# Substitutions in a minibinder against a bacteriocin immunity protein

The surface covered by the binder is a largely helical patch on a bacteriocin immunity protein from Schleiferilactobacillus harbinensis, with nonpolar side chains bordered by basic and polar ones. The target sequence may represent one domain of the protein, and the binder is a 69-residue helical miniprotein. Every structure and binding outcome described here is computed, not measured.

Target sequence: MERKELIDLLKQMQFNQPNEKSMIDESIAALTAGNNVHQVLMNLGLQLNKLAVSRKISPEGLKLYMRLIKANQPTRSEAFGLSTLSWFPK

Starting binder sequence: SSSEEEEEEVVEELMTRAVDRLAKEKVRRNGLSEEQLFYIKQVFSAFLEQEMEEGSIEEAIEELEEALQ

Predicted complex (target, then binder):
Amino acid sequence: MERKELIDLLKQMQFNQPNEKSMIDESIAALTAGNNVHQVLMNLGLQLNKLAVSRKISPEGLKLYMRLIKANQPTRSEAFGLSTLSWFPK
Amino acid sequence: SSSEEEEEEVVEELMTRAVDRLAKEKVRRNGLSEEQLFYIKQVFSAFLEQEMEEGSIEEAIEELEEALQ
């Protein structure tokens, strides 16, 4: 997923929970500042996963999580060299 | 056995079946790995448990299905 498309997606989604809003706003700021897209997506996915397993995730948060999993799949190189790394390495 | 234990077993079975079906569907539709299936099942189960605090298992499954559209 391209940087612009990801920023547009995050801005379009509406989150009622303050913790989710904060995560999204921070991710948008990082993308806008030029931070690495893959790293921003990995960090956001980790945060959403923690919310989900803590039973604190909203339906919109879950929707975003599933889209990030689809969009940020490991490349063949990453899968080969880092095949034991999950989406959530810690 | 008590009816409370039987009711809990029925709810757990319904939850397990819904999670398995929906997680496998998402993995298949998006080309995800078996390892991702494991984590997605955990996420879906946690979501259903969260939603059942305020509703029925049927309502929780509907919320999950809607979130997955």

In the starting model, binder helix 2 supplies most of the interface, lying against target A52, P59, L62, Y65, M66 and I69 and the loop around target R55. Helices 1 and 3 add flanking contacts. All substitutions are in the binder, and each trial is compared with the parent sequence, the best design up to that point.

## Trial 1: F38P

The F38P variant is predicted to associate with the target less readily than the parent sequence. Binder F38, in helix 2, has no steady target contact, yet the variant cannot be placed on the target with confidence. Proline lacks a backbone amide hydrogen and can disturb a helix, but the contacts do not explain the result. The parent sequence is kept.

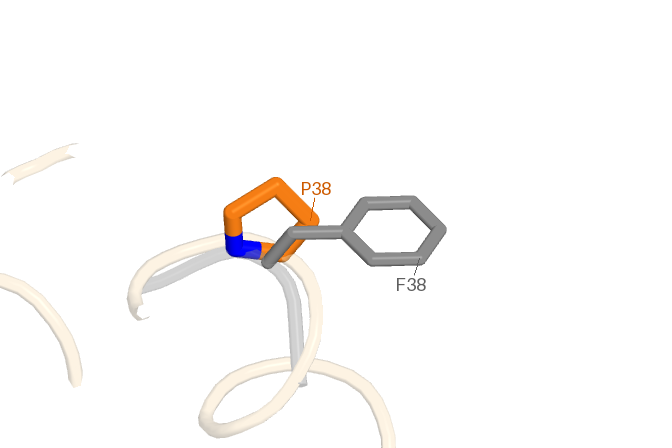
F38P overlaid on the parent pose, with no target residue near enough to draw; close-ups show old side chains in gray, new ones in orange and target residues in blue. The close-ups each come from a single predicted structure, whose polar contacts are dashed; only those that persist from model to model count as bonds in the text.

## Trial 2: F44I+A46M+L68F

With the parent sequence as the baseline, F44I+A46M+L68F lowers predicted affinity. In the parent, binder F44 (helix 2) and L68 (helix 3) both rest against target M66, while binder A46 (helix 2) lies against target R55. The variant yields no reliable complex. It reshapes the nonpolar surface facing the methionine and adds bulk beside the arginine, so no single substitution can be blamed from this trial. The set is discarded.

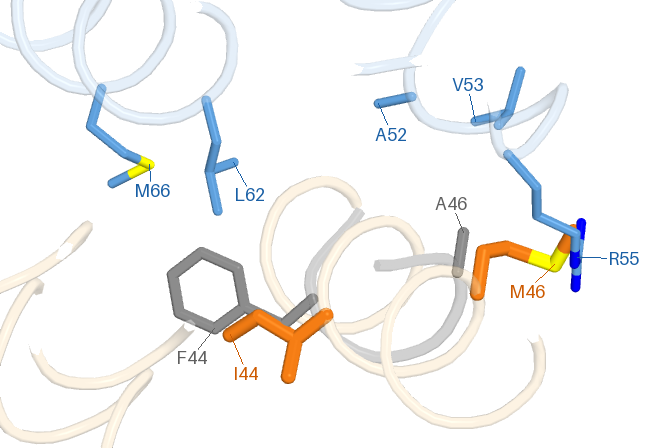
A46M and F44I overlaid on the parent pose, with target A52, V53, R55, L62 and M66.

## Trial 3: Q42R

The model indicates that Q42R weakens the interface. Binder Q42, in helix 2, makes no persistent contact in the parent, and the variant has no well-defined binding mode. Added positive charge may be unwelcome on a surface that carries several lysines and arginines, though no contact demonstrates this. Glutamine stays.

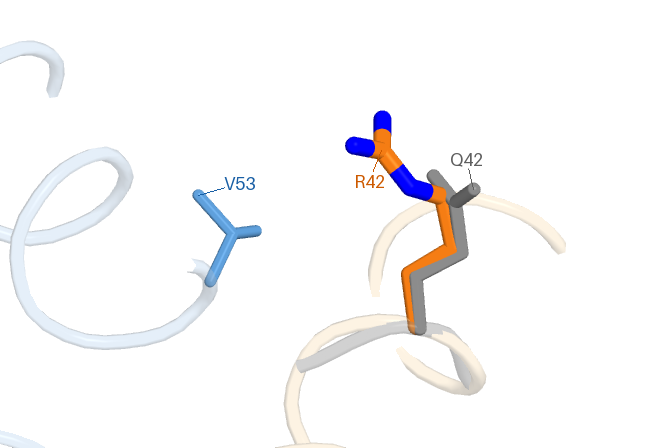
Q42R overlaid on the parent pose, with target V53.

## Trial 4: F44Y

If F44Y is made, the binder is expected to bind the target less well. The parent's phenylalanine sits against target M66, a favorable pairing of an aromatic ring with a sulfur-containing side chain. Tyrosine adds only a hydroxyl, but the position of the binder becomes uncertain. The site may lack either room or a hydrogen-bond partner for that group. F44 is retained.

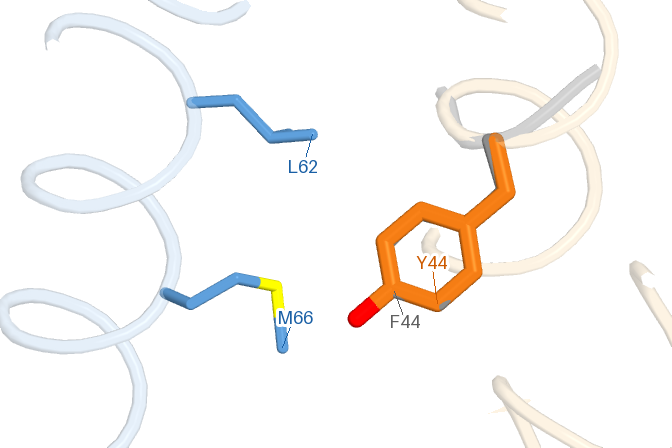
F44Y overlaid on the parent pose, with target L62 and M66.

## Trial 5: A46W

The A46W variant, modelled with the target, appears to be a weaker binder. Binder A46 meets target R55 with just a methyl group, and no dependable complex emerges with tryptophan in its place. Although an indole can stack against arginine, it is probably too large where helix 2 approaches the target this closely. The substitution is dropped.

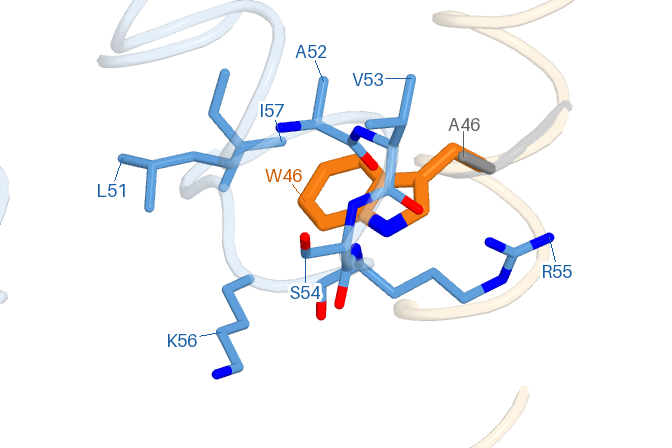
A46W overlaid on the parent pose, with the target segment from L51 to I57.

## Trial 6: F47D

With F47D in place, the target is predicted to be engaged less well than by the parent sequence. Binder F47, in helix 2, covers target P59 and L62, whereas the aspartate variant finds no convincing fit. The likely cost is both the loss of a broad hydrophobic contact and the placement of a charge against nonpolar side chains. The parent sequence stands.

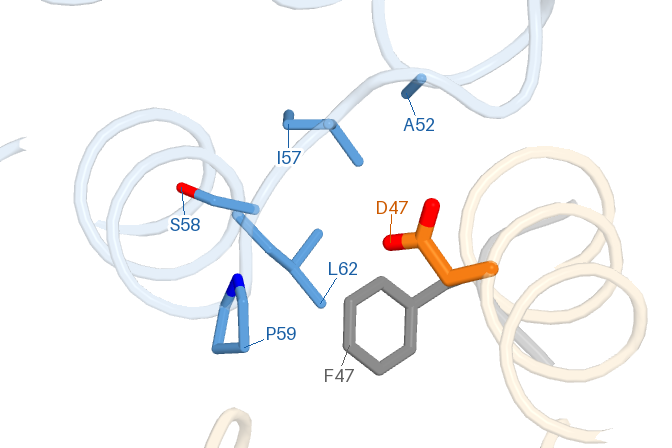
F47D overlaid on the parent pose, with target A52, I57, S58, P59 and L62.

## Trial 7: A46M

The A46M variant is predicted to associate less readily than the parent sequence. As with tryptophan, replacing the alanine beside target R55 leaves the complex poorly defined. Even a flexible side chain seems to need more space than is available. A46M alone could thus account for the result of trial 2, although that does not show the other substitutions there to be harmless. Alanine stays.

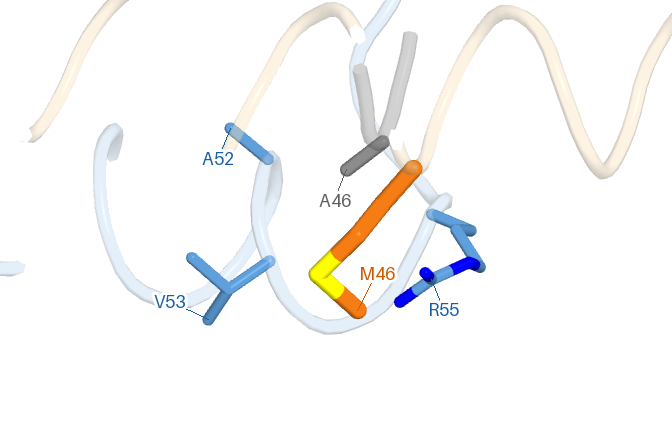
A46M overlaid on the parent pose, with target A52, V53 and R55.

## Trial 8: Q36L

Relative to the parent sequence, Q36L raises predicted affinity. Binder Q36, early in helix 2, only grazes target I69 and Q73, whereas leucine settles against target Q73 and P74. Its neighbors also engage: the backbone of binder S33 hydrogen-bonds to target Q73, binder E35 forms a salt bridge with target R76, and binder Y39 meets target A79. A nonpolar side chain plausibly suits the proline ring and helps seat this end of the helix. Q36L is carried forward.

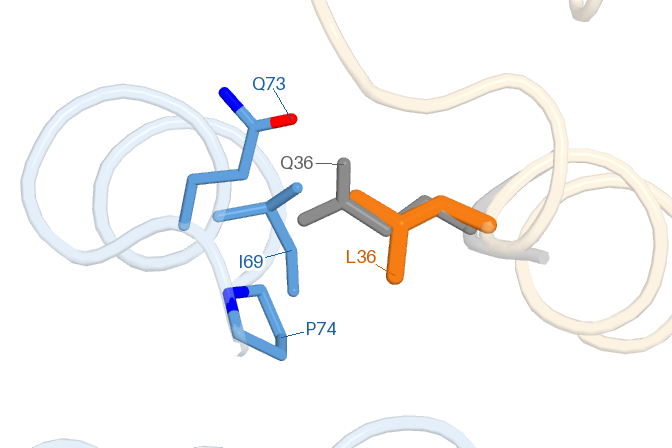
Q36L, with the previous binder overlaid on the new pose, beside target I69, Q73 and P74.

## Trial 9: E49D

According to the model, E49D greatly weakens the interface. Binder E49, in helix 2, lies along target R55 and forms a salt bridge with it. Aspartate keeps the charge on a shorter side chain, yet the variant cannot be positioned reliably. With no trustworthy new contacts to compare, the size of the effect is unexplained. The Q36L design remains the parent sequence.

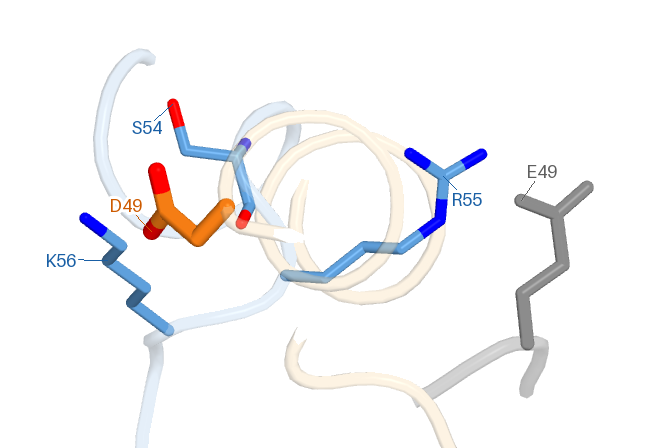
E49D overlaid on the parent pose, with target S54, R55 and K56.

## Trial 10: Y39M

If Y39M is made, the binder is expected to bind better. Binder Y39, in helix 2, contacts target A79 and S83. Methionine keeps these contacts and also reaches target I69. A flexible nonpolar chain probably follows the space between these residues more closely than a rigid ring can. Y39M joins Q36L in the parent sequence.

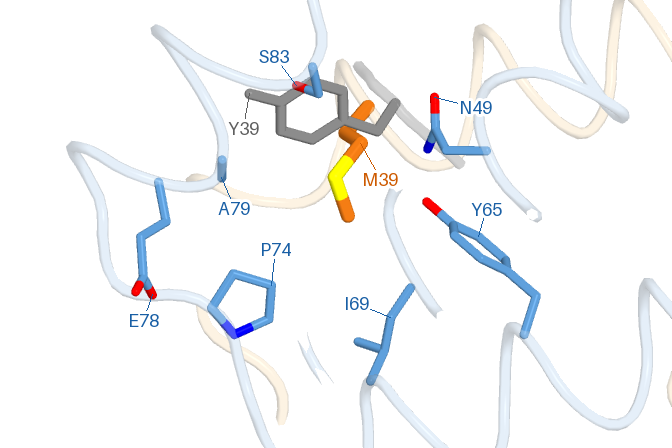
Y39M, with surrounding target residues including Y65, I69, A79 and S83.

## Trial 11: F38P+E63I+L68V

Modelled in complex with the target, the F38P+E63I+L68V variant appears to be a stronger binder. Binder F38 and E63 have no steady target contacts in the parent; now P38 rests on target S83, and I63, in helix 3, offers a hydrophobic surface to target P59. Shortening binder L68 to valine removes the contact it makes in this parent with target L62.

Other contacts shift as well. Binder K26, in helix 1, hydrogen-bonds to the backbone of target M66, and the backbone of binder E35 bonds to target S83. Target A79 is now met by binder L36 instead of M39, and binder A67 leaves target P59.

The gain cannot be assigned to one substitution. F38P alone was unfavorable in trial 1, so either the changed surroundings accommodate proline near the start of the helix or its companions outweigh its cost. All three are carried forward.

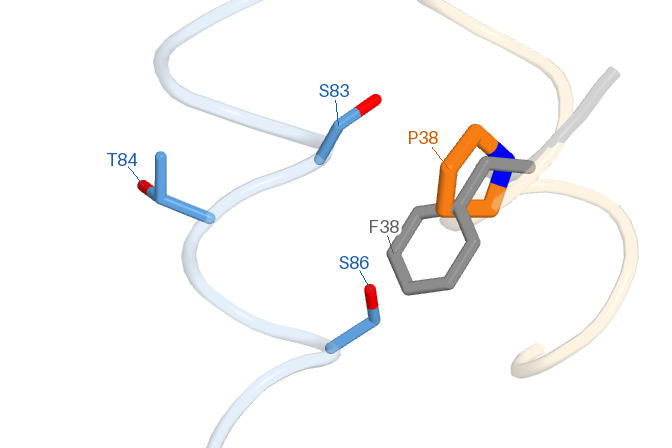
F38P, with target S83, T84 and S86.

## Trial 12: E35D+M39F+A46V

With E35D+M39F+A46V in place, predicted engagement of the target is far poorer than with the parent sequence. Locally, these helix 2 substitutions look acceptable. Binder D35 gives up the backbone hydrogen bond to target S83 but forms a salt bridge with target R76. Binder F39 keeps the methionine's current contacts with target Y65 and L82 and adds target A79, while V46 touches target V53 as the parent's alanine does.

However, binder Q42 loses target V53, binder V43 loses target A52, and binder L36 trades target A79 for Q73. Extra bulk at binder position 39 or 46 may push the helix out of its close fit, consistent with earlier results at both positions, but the effects cannot be separated. None of the three is kept.

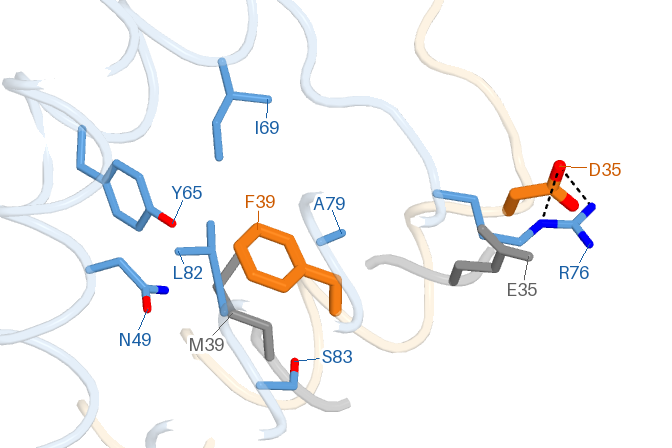
M39F and E35D, with target residues including Y65, R76, A79, L82 and S83.

## Trial 13: E49D

The E49D variant is predicted to associate about as readily as the current parent sequence. Aspartate preserves both the packing against target R55 and the salt bridge. The same substitution was very costly in trial 9, so its effect seems to depend on the rest of the binder, and the intervening substitutions may have made the interface more tolerant. With no gain, E49 is retained.

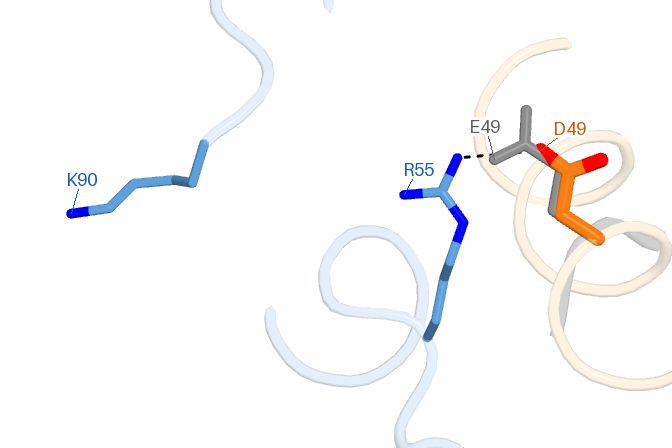
E49D, with target R55 and K90.

## Trial 14: F47I

Against the parent baseline, F47I sharply lowers predicted affinity. The ring of binder F47 spans target I57, P59 and L62, but isoleucine reaches only L62. Binder I63 also loses target P59, and the hydrogen bonds from binder K26 to target M66 and from binder E35 to target S83 disappear. Taken with F47D, this suggests that the site needs the size and flat shape of the ring as well as its hydrophobicity. F47 stays.

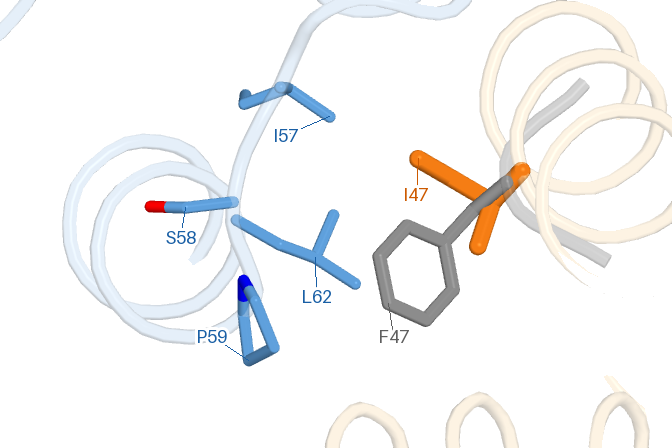
F47I, with target I57, S58, P59 and L62.

## Trial 15: L32Y

The model suggests that L32Y weakens the interface. Binder L32, in the loop before helix 2, contacts target I69 and Q73. Tyrosine keeps these, extends to target M66 and K70, and hydrogen-bonds to the M66 backbone. Binder I40, Q50 and A67 also gain contacts, with target I69, K56 and P59 respectively.

In exchange, binder K26 loses its own hydrogen bond to the target M66 backbone, and binder E66 loses its packing and salt bridge with target K63. The tyrosine may displace the lysine and shift the binder, so that a broader local contact comes at a net cost. Leucine is kept.

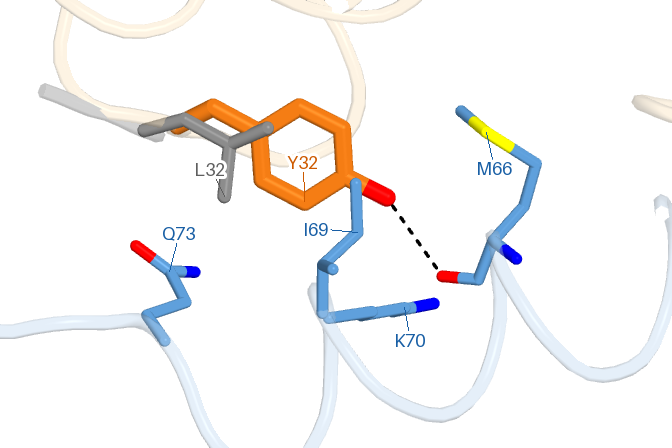
L32Y, with target M66, I69, K70 and Q73.

## Trial 16: E35S

If E35S is made, the binder is expected to bind about equally well. Binder E35 lies against target R76 and bonds through its backbone to target S83, whereas serine merely brushes target R76 and A79. Binder L36 gains target Q73, while binder M39 loses target L82 and binder Q69 loses its backbone hydrogen bond to target K70. The glutamate thus appears dispensable, but the parent sequence is unchanged.

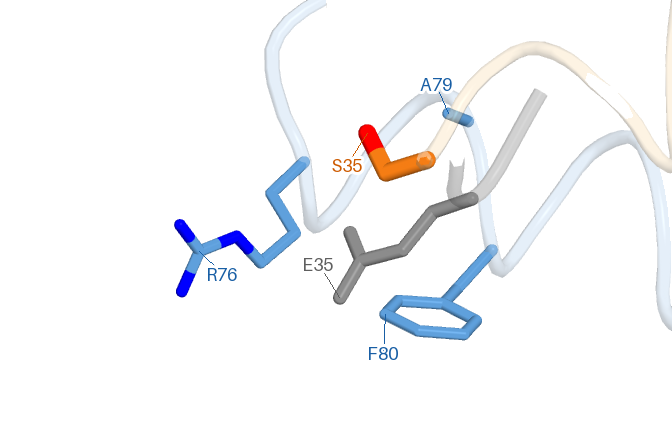
E35S, with target R76, A79 and F80.

## Trial 17: E49N

In the modelled complex, the E49N variant seems little different as a binder. Asparagine still lies against target R55 but, being neutral, forms no salt bridge. Binder L36 gains target Q73, and the backbone hydrogen bonds from binder E35 to target S83 and from binder Q69 to target K70 lapse. The charge pair evidently adds little in this parent, perhaps because it competes with solvation. The substitution is not adopted.

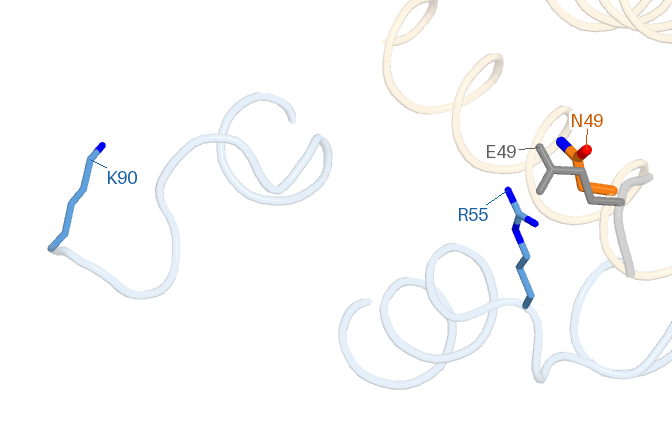
E49N, with target R55 and K90.

## Trial 18: P38E+I63M+E66I

With P38E+I63M+E66I in place, the target is predicted to be engaged far less well than by the parent sequence. In the parent, binder P38 touches target S83, binder I63 touches target P59, and binder E66, in helix 3, packs and forms a salt bridge with target K63. The variant gives no credible complex. Isoleucine cannot pair with the lysine's charge, and the other substitutions alter packing at separate sites, but their shares of the loss are unknown. The set is discarded.

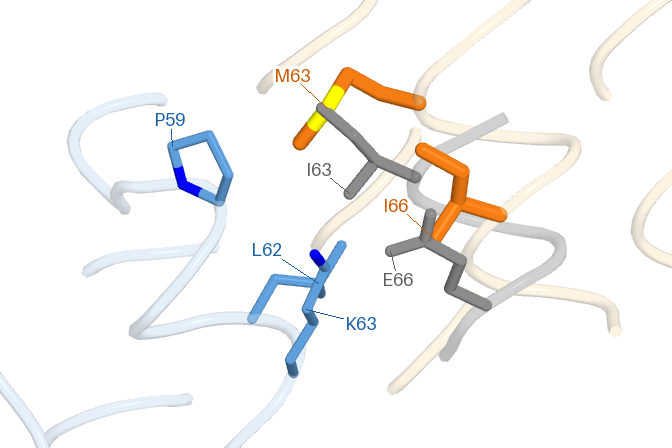
I63M and E66I overlaid on the parent pose, with target P59, L62 and K63.

## Final design

The best design is that of trial 11, which carries Q36L+F38P+Y39M+E63I+L68V. It is predicted to bind far better than the starting design, and its interface is modelled with confidence.

Final binder sequence: SSSEEEEEEVVEELMTRAVDRLAKEKVRRNGLSEELLPMIKQVFSAFLEQEMEEGSIEEAIEILEEAVQ

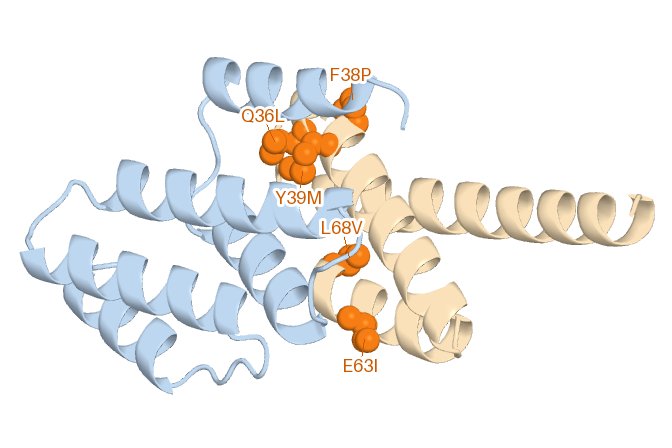
The final complex, with the target in pale blue, the binder in pale orange and side chains that differ from the start as orange spheres.

## What the predictions favor

The predictions favor a closely fitted, mostly nonpolar helix 2. Binder position 47 prefers phenylalanine over target I57, P59 and L62, and position 44 prefers phenylalanine against target M66. Position 46 is best left as alanine beside target V53, with binder V43 meeting target A52 and Y65. The individually supported gains come from aliphatic side chains: leucine at binder position 36, against target P74 and A79, and methionine at 39, against target Y65 and L82. Binder P38, I63 and V68 are favored only as a set.

Around this core, the best model keeps binder L32 against target I69 and Q73, hydrogen bonds from binder K26 and Q50 to the target backbone, and a salt bridge between binder E66 and target K63, though the value of these polar contacts is not isolated. In the final background, binder position 35 tolerates serine and position 49 tolerates aspartate or asparagine. The predictions argue against bulk at binder position 46, aspartate or isoleucine at 47, tyrosine at 32 or 44, and arginine at 42.